Biochemist: The target is the bacterial ATP-dependent dethiobiotin synthetase BioD.

Target sequence: MGKGIFITGTDTGVGKTHVAAGLIRALREKGLSVCPLKPVETGCRVKKGDLIPRDALRLVKASGAGEPLGLINPFRMRSPLAPSVASEIEGVAIDRKRIISSYTRMKRKYDFTIVEGAGGIMVPVTGDYLFLHLVRDLNIPLVIVARPGLGTINHTLLTIASAMNEQLNVLGIVLNYAVKKRRGLADKTNPAVIEKLGGVPLLGTVPYSNHRSGTGGKEIFSEIMVNIQSRM

Starting minibinder: RRYSDAADLEAFMRRRFEEDRAERRRRREEEEEESEEDEEDERLIFEAHLAMLMGRLEKGESFSEAELLAMYRRILSQ

Predicted structure:
């Protein structure tokens, strides 16, 4: 059956959707079929009474998967909060069985399913069920998206440690320049420190792109995807 | 007539989208900043659903013009 990859971040705003969309396009360029899964999306804008799941829609655009949006993004909420908190405020019952069922159906139909979390792996989905537990239950490998620069060593190592404690398969780290910045000394030295202390490879570094089309950086995403597939 | 070629489907859908945008732009000139965010969301919704339709073509589906227009209207009403 098809393979899956879970995309998590060390924090919100690290560029998970940008990286996931780039990987989807890289897989499609190899002639593989790809379906995205954005199981929970918070912070959605409201338009004419409907929630606009921007992350899910970007992933659909990249994949061209012909599945209903409700299968790809079963849970969406307006509140820009952790899923479990937004769920309680808005009265949305997040059902983890539906998420797992969506993945199981996609695994039968597509060569790859790219699953994108919200925030980091310790973020609660519903009650005390964290994204960490969802990765375990989907039984798929994990890719961690992190910021370059100061602070990223600590946040990345904590994410790796939490994942390793749950015995998850961490394929590696993607460093992503989500905002334009100059590369300082930390940017040049941090990747080697993370690899050594974290025990997982740097899969690649994605340069800053201010174009939302997502066509920039084709070569880097192809390279990252080769590195990912070599470890699956 | 049925659309089974991705380029033909894309051209049909994009032409309709651009025509509707031109018509709506004249009505919304007073709320320019809010209109810009709404336009961005509408474009993303359109692009995602167009990609979905093209993906269904790749799997062997085809669509009549009436079916495409009905889908387009549902997308815009959302």
């Amino acid at each position: 059956m098809g393979k899956g990859i879970f995309i998590t971040g060390t924090d919100t705003g690290v560029g998970k959707t940008h990286v996931a969309a780039g990987l989807i396009r890289a897989l499609r360029e190899k002639g593989l079929s790809v379906c995205p899964l954005k199981p929970v999306e918070t912070g959605c804008r409201v338009k004419k009474g409907d929630l606009i799941p921007r992350d899910a829609l970007r992933l659909v655009k990249a994949s061209g998967a012909g599945e209903p949006l409700g299968l790809i993004n079963p849970f969406r909420m307006r509140s820009p909060l952790a899923p479990s908190v937004a769920s309680e405020i808005e009265g949305v019952a997040i059902d983890r069985k539906r998420i797992i069922s969506s993945y199981t159906r996609m695994k039968r139909k597509y060569d790859f399913t790219i699953v994108e979390g919200a925030g980091g792996i310790m973020v609660p989905v519903t009650g005390d069920y964290l994204f960490l537990h969802l990765v375990r239950d989907l039984n798929i490998p994990l890719v961690i998206v992190a910021r370059p620069g100061l602070g990223t060593i600590n946040h990345t190592l904590l994410t790796i440690a939490s994942a390793m404690n749950e015995q998850l398969n961490v394929l590696g780290i993607v460093l992503n320049y989500a905002v334009k910045k100059r590369r300082g000394l930390a940017d040049k030295t941090n990747p080697a420190v993370i690899e050594k202390l974290g025990g997982v490879p740097l899969l690649g570094t994605v340069p800053y792109s201010n174009h939302r089309s997502g066509t920039g950086g084709k070569e880097i995403f192809s390279e990252i995807m080769v590195n990912i597939q070599s470890r699956m | 007539r049925r659309y089974s070629d991705a380029a033909d489907l894309e051209a049909f859908m994009r032409r309709r989208f651009e025509e509707d945008r031109a018509e709506r732009r004249r009505r919304r000139e007073e709320e320019e900043e809010e209109s810009e965010e709404d336009e961005e969301d509408e474009r993303l919704i359109f692009e995602a659903h167009l990609a979905m339709l093209m993906g269904r073509l790749e799997k062997g589906e085809s669509f009549s013009e009436a079916e495409l227009l009905a889908m387009y209207r549902r997308i815009l009403s959302q």

Structural biologist: Every structure and outcome here is a computational prediction, and none comes from an assay.

Biochemist: The first step is E67Q, where binder Glu67, in helix 3, has no steady target contact. Would you estimate that it improves, impairs or maintains binding?

Structural biologist: It likely maintains it. Gln67 has no partner either, so the charge probably matters little. The starting design remains the baseline.

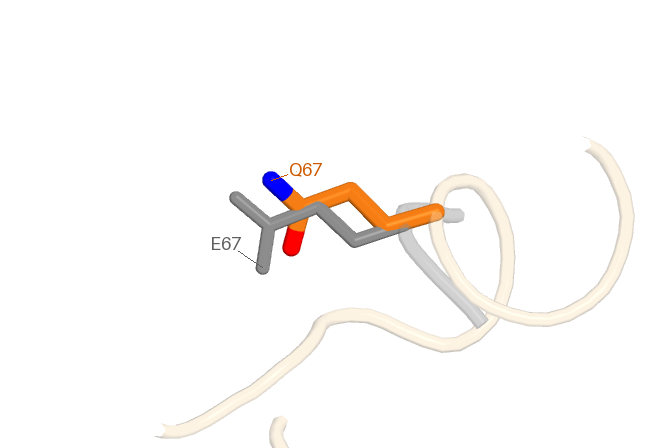
E67Q, with the old side chain gray and the new one orange; target residues, blue in these close-ups, are too distant to appear. The close-ups each come from a single predicted structure, whose polar contacts are dashed; the text counts only contacts that most of the models share.

Biochemist: Binder Asp8, in helix 1, also lacks a steady contact. Hypothetically, would D8E make binding worse or better?

Structural biologist: Neither, by prediction. The longer acid still finds no target partner, and the baseline stays.

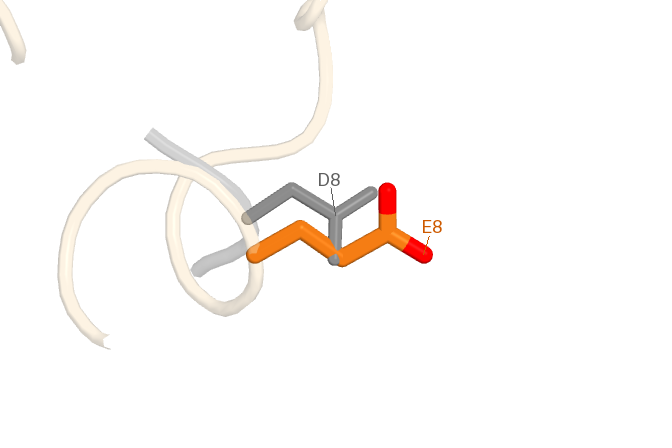
D8E, with no target residue near enough to draw.

Biochemist: The binder's terminal Gln78 grazes target Lys47, Lys48 and Asp50. Is binding lost with Q78N?

Structural biologist: No, it's predicted to be preserved. Asn78 hydrogen-bonds to target Lys48, but that brings no evident gain, so it isn't kept.

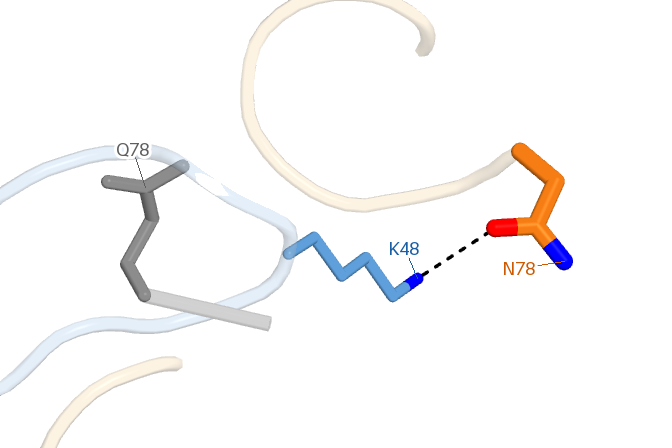
Q78N beside target Lys48, with the old binder laid onto the new pose.

Biochemist: Binder Ala48, in helix 2, rests against target Leu57 and Val60. Should I expect A48M to boost binding?

Structural biologist: No, expect a steep decline, with no reliable bound arrangement. Methionine suits hydrophobic neighbors, but there is probably room for only a small side chain. Alanine stays.

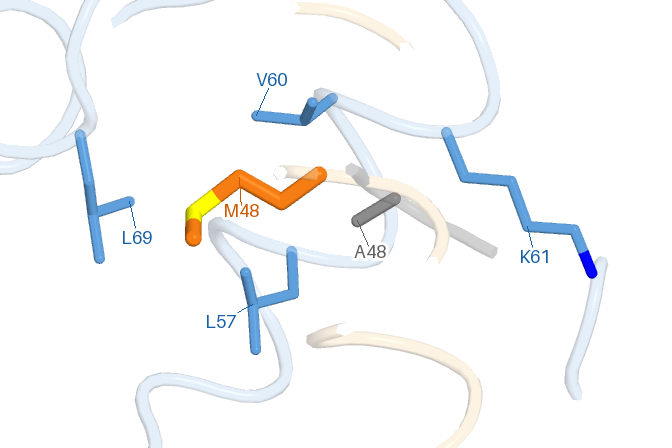
A48M with target Leu57, Val60, Lys61 and Leu69.

Biochemist: Next is E37F+E42K+E47I+K59Y, all in helix 2. Binder Glu37 and Glu42 form salt bridges with target Arg45 and Lys47, respectively. Binder Glu47 lies against target Lys61, and binder Lys59 brushes target Tyr110. Is binding better afterward, or not?

Structural biologist: Not. It's predicted to be worse, and the binder shifts. Phe37 only skims target Arg45 and Lys42 has no steady partner, while Ile47 and Tyr59 rest on target Lys61 and Lys109. The lost salt bridges are plausible causes, though no substitution is isolated. The set is dropped.

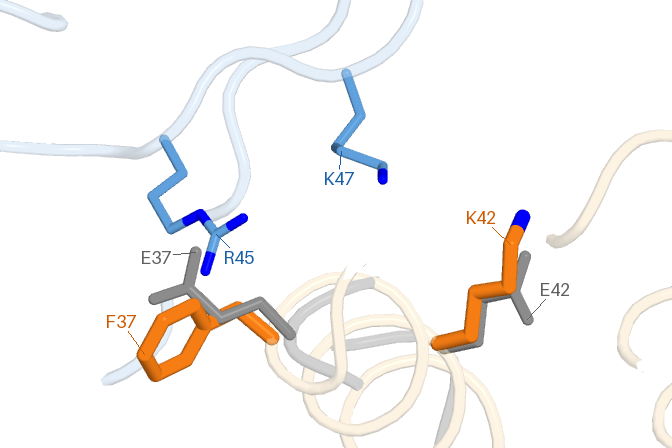
E37F+E42K with target Arg45 and Lys47.

Biochemist: Binder Ser77, in the tail, lightly touches target Lys48. What's your estimate for S77H?

Structural biologist: It likely improves binding. His77 packs against target Lys48 and Asp50 and hydrogen-bonds to Asp50. The larger, polar ring seems to reach a loop that serine hardly engages. This becomes the baseline.

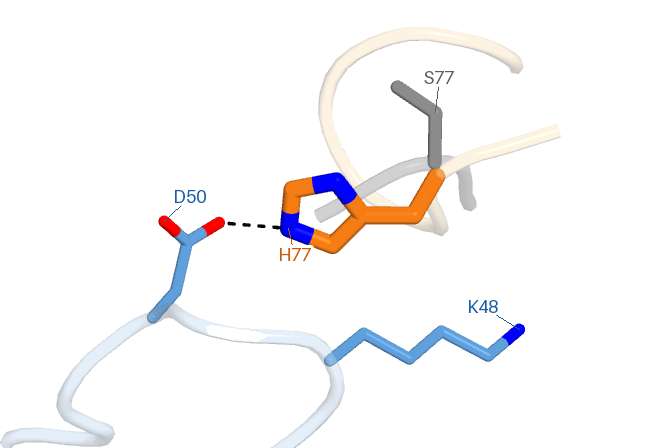
S77H with target Lys48 and Asp50.

Biochemist: Now E37L+L44N+A51P+L76D. Binder Glu37 pairs with target Arg45, and binder Leu44 nestles against target Arg54, Leu57 and Arg58. Binder Ala51 meets target Lys61, and binder Leu76 grazes target Lys48. Hypothetically, worse or better?

Structural biologist: Much worse, with no dependable complex predicted, so the baseline holds. Asparagine removes hydrophobic surface and proline may distort helix 2, but the blame can't be divided.

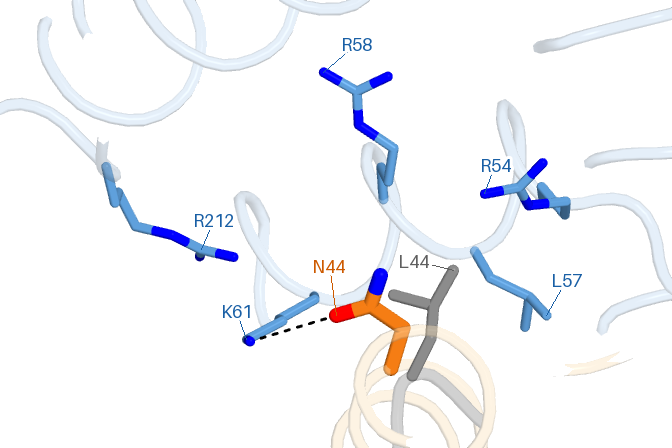
L44N with target Arg54, Leu57, Arg58, Lys61 and Arg212.

Biochemist: Binder Met52, in helix 2, lies against target Val60 and Pro68. Is binding lost with M52Y?

Structural biologist: Yes, predicted binding declines. Tyr52 sits on target Glu67 and Pro68, leaving Val60. Binder Glu37 gains a backbone hydrogen bond to target Arg45, and binder Ala51 trades target Lys61 for Gly64. Binder Ala48 and Arg56 lose target Leu57 and Gly66, respectively. The rigid ring probably unseats the helix, so methionine stays.

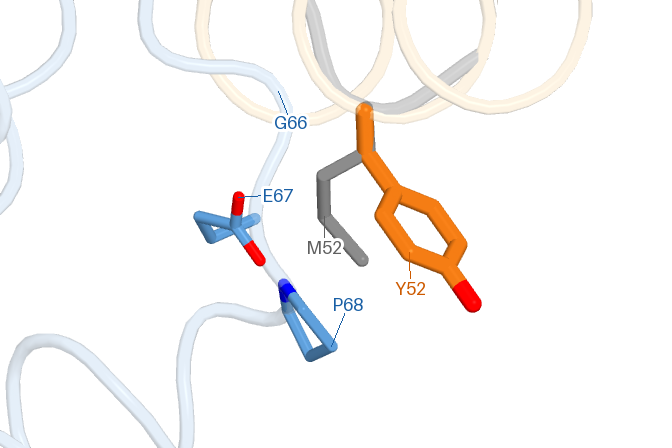
M52Y with target Gly66, Glu67 and Pro68, the old binder laid onto the new pose.

Biochemist: With His77 present, binder Gln78 has no steady contact. Should I expect a boost from Q78N here?

Structural biologist: No, expect no change. Asn78 finds no lasting partner either, and the baseline is unchanged.

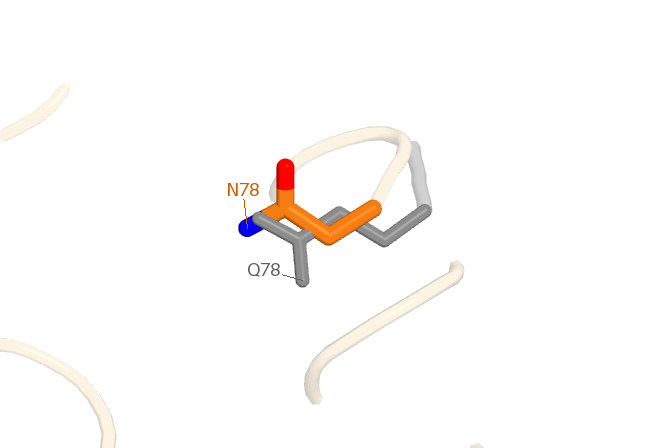
Q78N, with no target residue within drawing range.

Biochemist: Take I45H+E47H+A48D+E58R. Binder Ile45 touches target Ile52, and binder Glu47 target Lys61. Binder Ala48 meets target Leu57 and Val60, and binder Glu58 pairs with target Arg28. Is binding better, or not?

Structural biologist: Not. It's predicted to be far worse, with no credible docking, and the set is dropped. Putting aspartate against hydrophobic residues could be costly, but any of these substitutions might contribute.

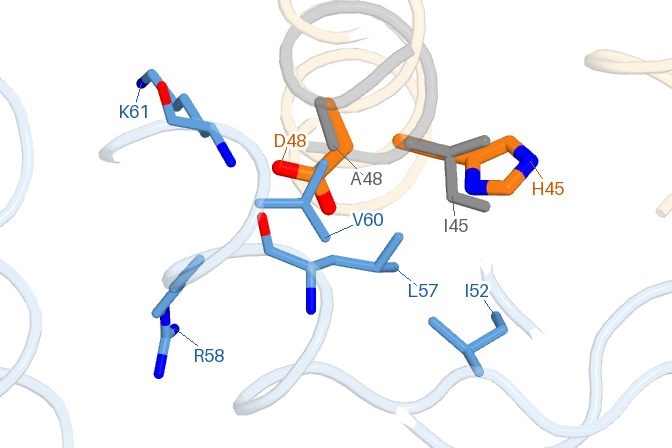
A48D+I45H near target Ile52, Leu57 and Val60, the variant laid onto the earlier design's pose.

Biochemist: Binder Asp41, in helix 2, forms salt bridges with target Arg45 and Arg54 and touches target Ile52. Does D41E improve, impair or maintain binding?

Structural biologist: It likely impairs it. Glu41 keeps those partners. Binder Glu37 gains a bridge to target Arg54 and binder Met52 reaches target Leu69, but binder Glu58 loses target Arg28. The extra length may nudge the helix, though the contacts don't clearly explain the decline. Aspartate stays.

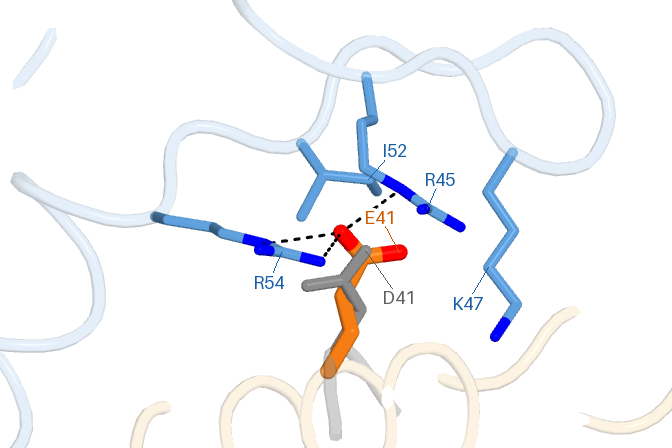
D41E with target Arg45, Lys47, Ile52 and Arg54.

Biochemist: Binder Ala11, in helix 1, has no steady target contact. Would A11V hypothetically be worse or better?

Structural biologist: Neither, as modelled. Valine also stays clear of the target, so the baseline stands.

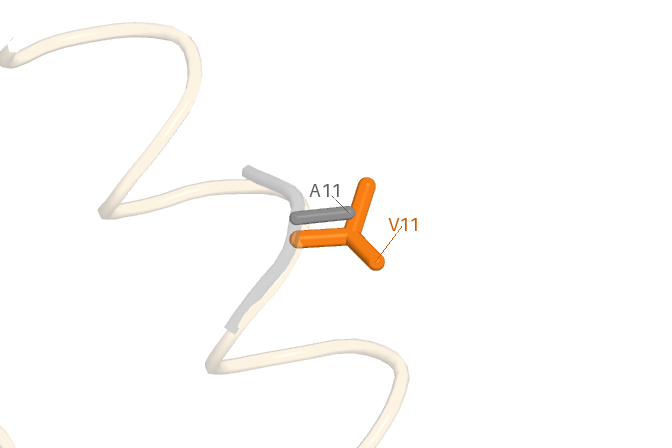
A11V, with no target residue close enough to show.

Biochemist: Back to binder Leu44, against target Arg54, Leu57 and Arg58. Is binding lost with L44D?

Structural biologist: Yes, predicted binding falls sharply, and no trustworthy complex emerges. An acid might seem suited to arginines, but leucine probably covers their hydrocarbon stems along with target Leu57, which a short, charged side chain cannot do. Leucine stays.

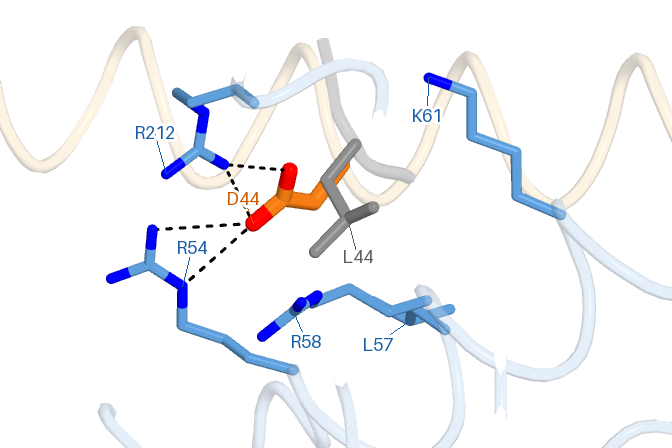
L44D with target Arg54, Leu57, Arg58, Lys61 and Arg212.

Biochemist: Consider L44M+E47R+A48M+M52W. Binder Leu44, Ala48 and Met52 line the target stretch from Arg54 to Pro68, and binder Glu47 rests on target Lys61. Should I expect a boost?

Structural biologist: No, expect a large decline, without a reliable placement. A48M does that alone on the starting design, so it may suffice here, and the others can't be judged. None is kept.

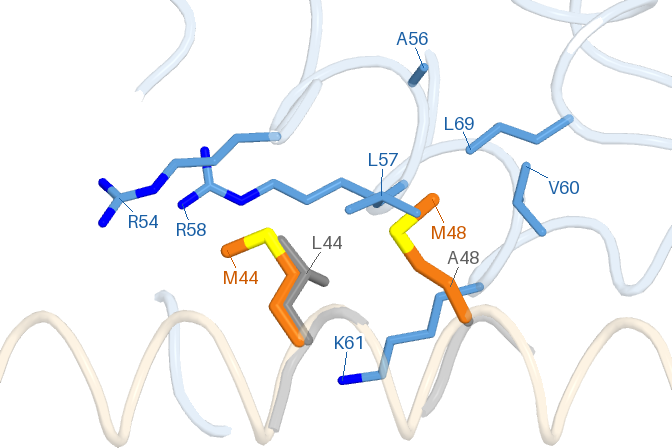
A48M+L44M near target Arg54, Leu57, Arg58 and Val60, the variant laid onto the earlier design's pose.

Biochemist: Then D38Y+L44Y+E47A+M52V. Binder Asp38 pairs with target Arg45, while binder Leu44, Glu47 and Met52 contact the target around Leu57, Lys61 and Val60, respectively. Is binding better, or not?

Structural biologist: Not. The prediction is far worse, with no convincing bound structure. Removing an acid while reshaping the hydrophobic face may spoil the fit, but no single cause is separable. The baseline remains.

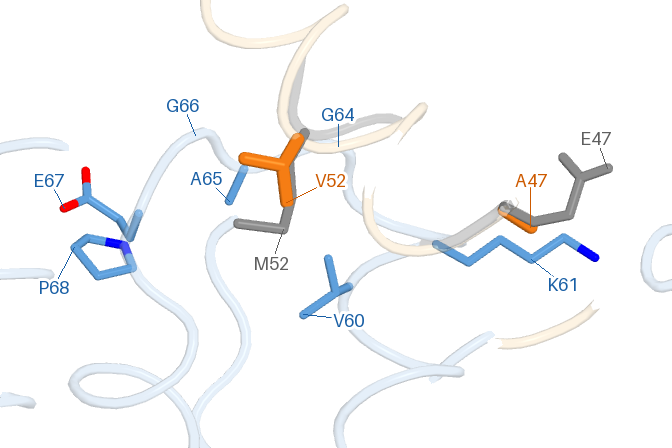
M52V+E47A near target Val60, Lys61 and Pro68, the variant laid onto the earlier design's pose.

Biochemist: Binder Asp41 again, pairing with target Arg45 and Arg54 beside Ile52. What do you estimate for D41S?

Structural biologist: It likely impairs binding severely. Ser41 only brushes target Ile52 and Arg54, and the salt bridges vanish. Together with D41E, this suggests that both charge and length matter. Aspartate is retained.

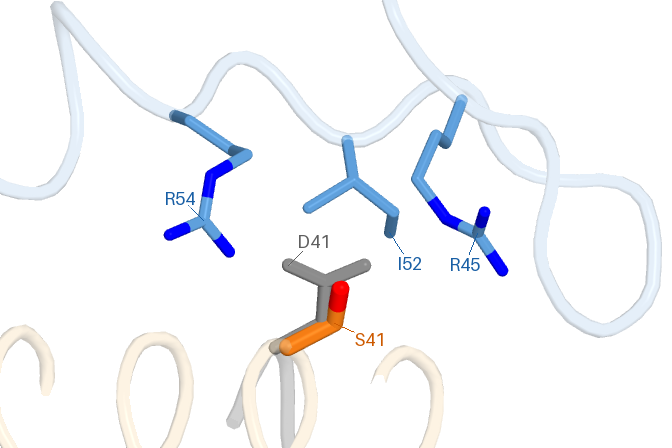
D41S with target Arg45, Ile52 and Arg54.

Biochemist: Now E32G+E58R+K59E+Q78N. Binder Glu58, in helix 2, pairs with target Arg28. Binder Lys59 and the loop residues Glu32 and Gln78 have no steady contacts. Hypothetically, worse or better?

Structural biologist: Much better, by prediction, and this becomes the baseline. Binder Arg58 hydrogen-bonds to the backbone of target Gly64, and binder Glu59 forms a salt bridge with target Lys109, despite nearby like charges on target Arg28 and Glu67. Gly32 and Asn78 have no steady partners.

Elsewhere, binder Glu31 pairs with target Lys48, which also has binder Arg27's like charge nearby, and binder Glu33 settles on target Lys47. Glycine's flexibility may let that segment approach. Q78N alone is predicted to be neutral, and none of the others is isolated, so the credit belongs to the set.

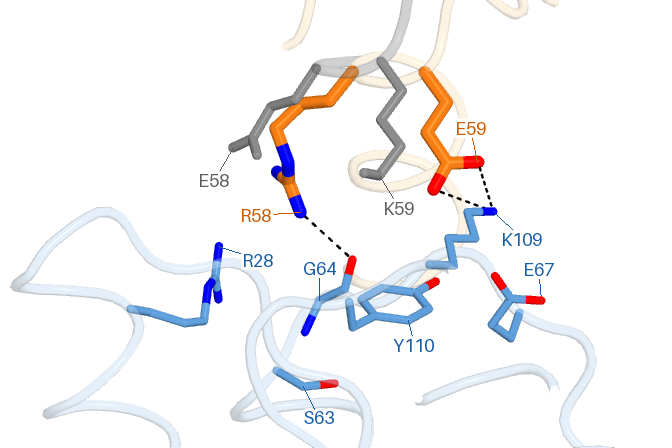
K59E+E58R near target Arg28, Gly64, Glu67 and Lys109.

Biochemist: Next is D38Q+D41T+E47Y+H77K. Binder Asp38 pairs with target Arg45, and binder Asp41 with target Arg45 and Arg54. Binder Glu47 rests on target Lys61, and binder His77 engages target Lys48 and Asp50. Is binding lost?

Structural biologist: Yes, it's predicted to decline. Gln38 has no steady partner, Thr41 only hydrogen-bonds to target Arg54, and binder Glu33 leaves target Lys47. Tyr47 still meets target Lys61, while Lys77 holds target Lys48 and forms a salt bridge with Asp50. Losing the acids plausibly outweighs that bridge, though the effects aren't separated. The set is dropped.

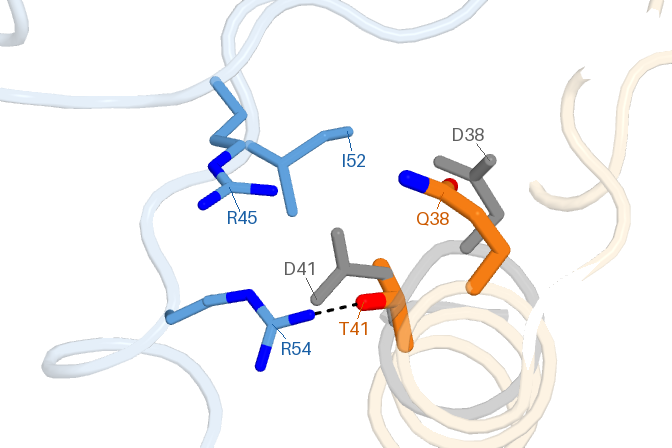
D41T+D38Q with target Arg45, Ile52 and Arg54.

Biochemist: Which design comes out best overall?

Structural biologist: The one carrying E32G+E58R+K59E+S77H+Q78N. Its interface is modelled with confidence, and its predicted binding is far better than the starting design's.

Final sequence: RRYSDAADLEAFMRRRFEEDRAERRRRREEEGEESEEDEEDERLIFEAHLAMLMGRLREGESFSEAELLAMYRRILHN

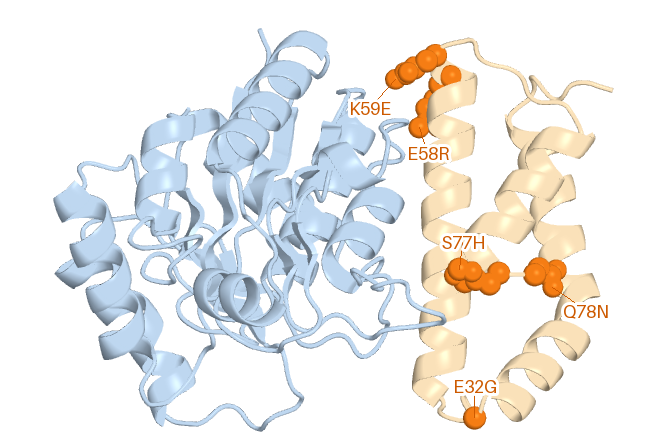
The final complex, with the target pale blue, the binder pale orange and the side chains that differ from the start as orange spheres.

Biochemist: So what does this target want from a binder?

Structural biologist: The predictions favor a helix with a snug hydrophobic face flanked by acids. That means binder Leu44 against target Arg54, Leu57 and Arg58, a small Ala48 against target Leu57 and Val60, and a flexible Met52 against target Val60 and Pro68. Binder Asp41 supplies a short acid for target Arg45 and Arg54. Binder Asp38, Glu40 and Glu42 add salt bridges, and binder Ile45 covers target Ile52, though none of these is varied alone.

At the edges, the predictions favor binder His77 beside target Lys48 and Asp50 and, as a group, Gly32, Arg58 and Glu59, with Asn78 probably incidental. They argue against bulk at binder position 48, an acid at 44, tyrosine at 52, and lengthening or neutralizing Asp41. Conservative substitutions at binder positions 8, 11 and 67, away from the target, are expected to change little.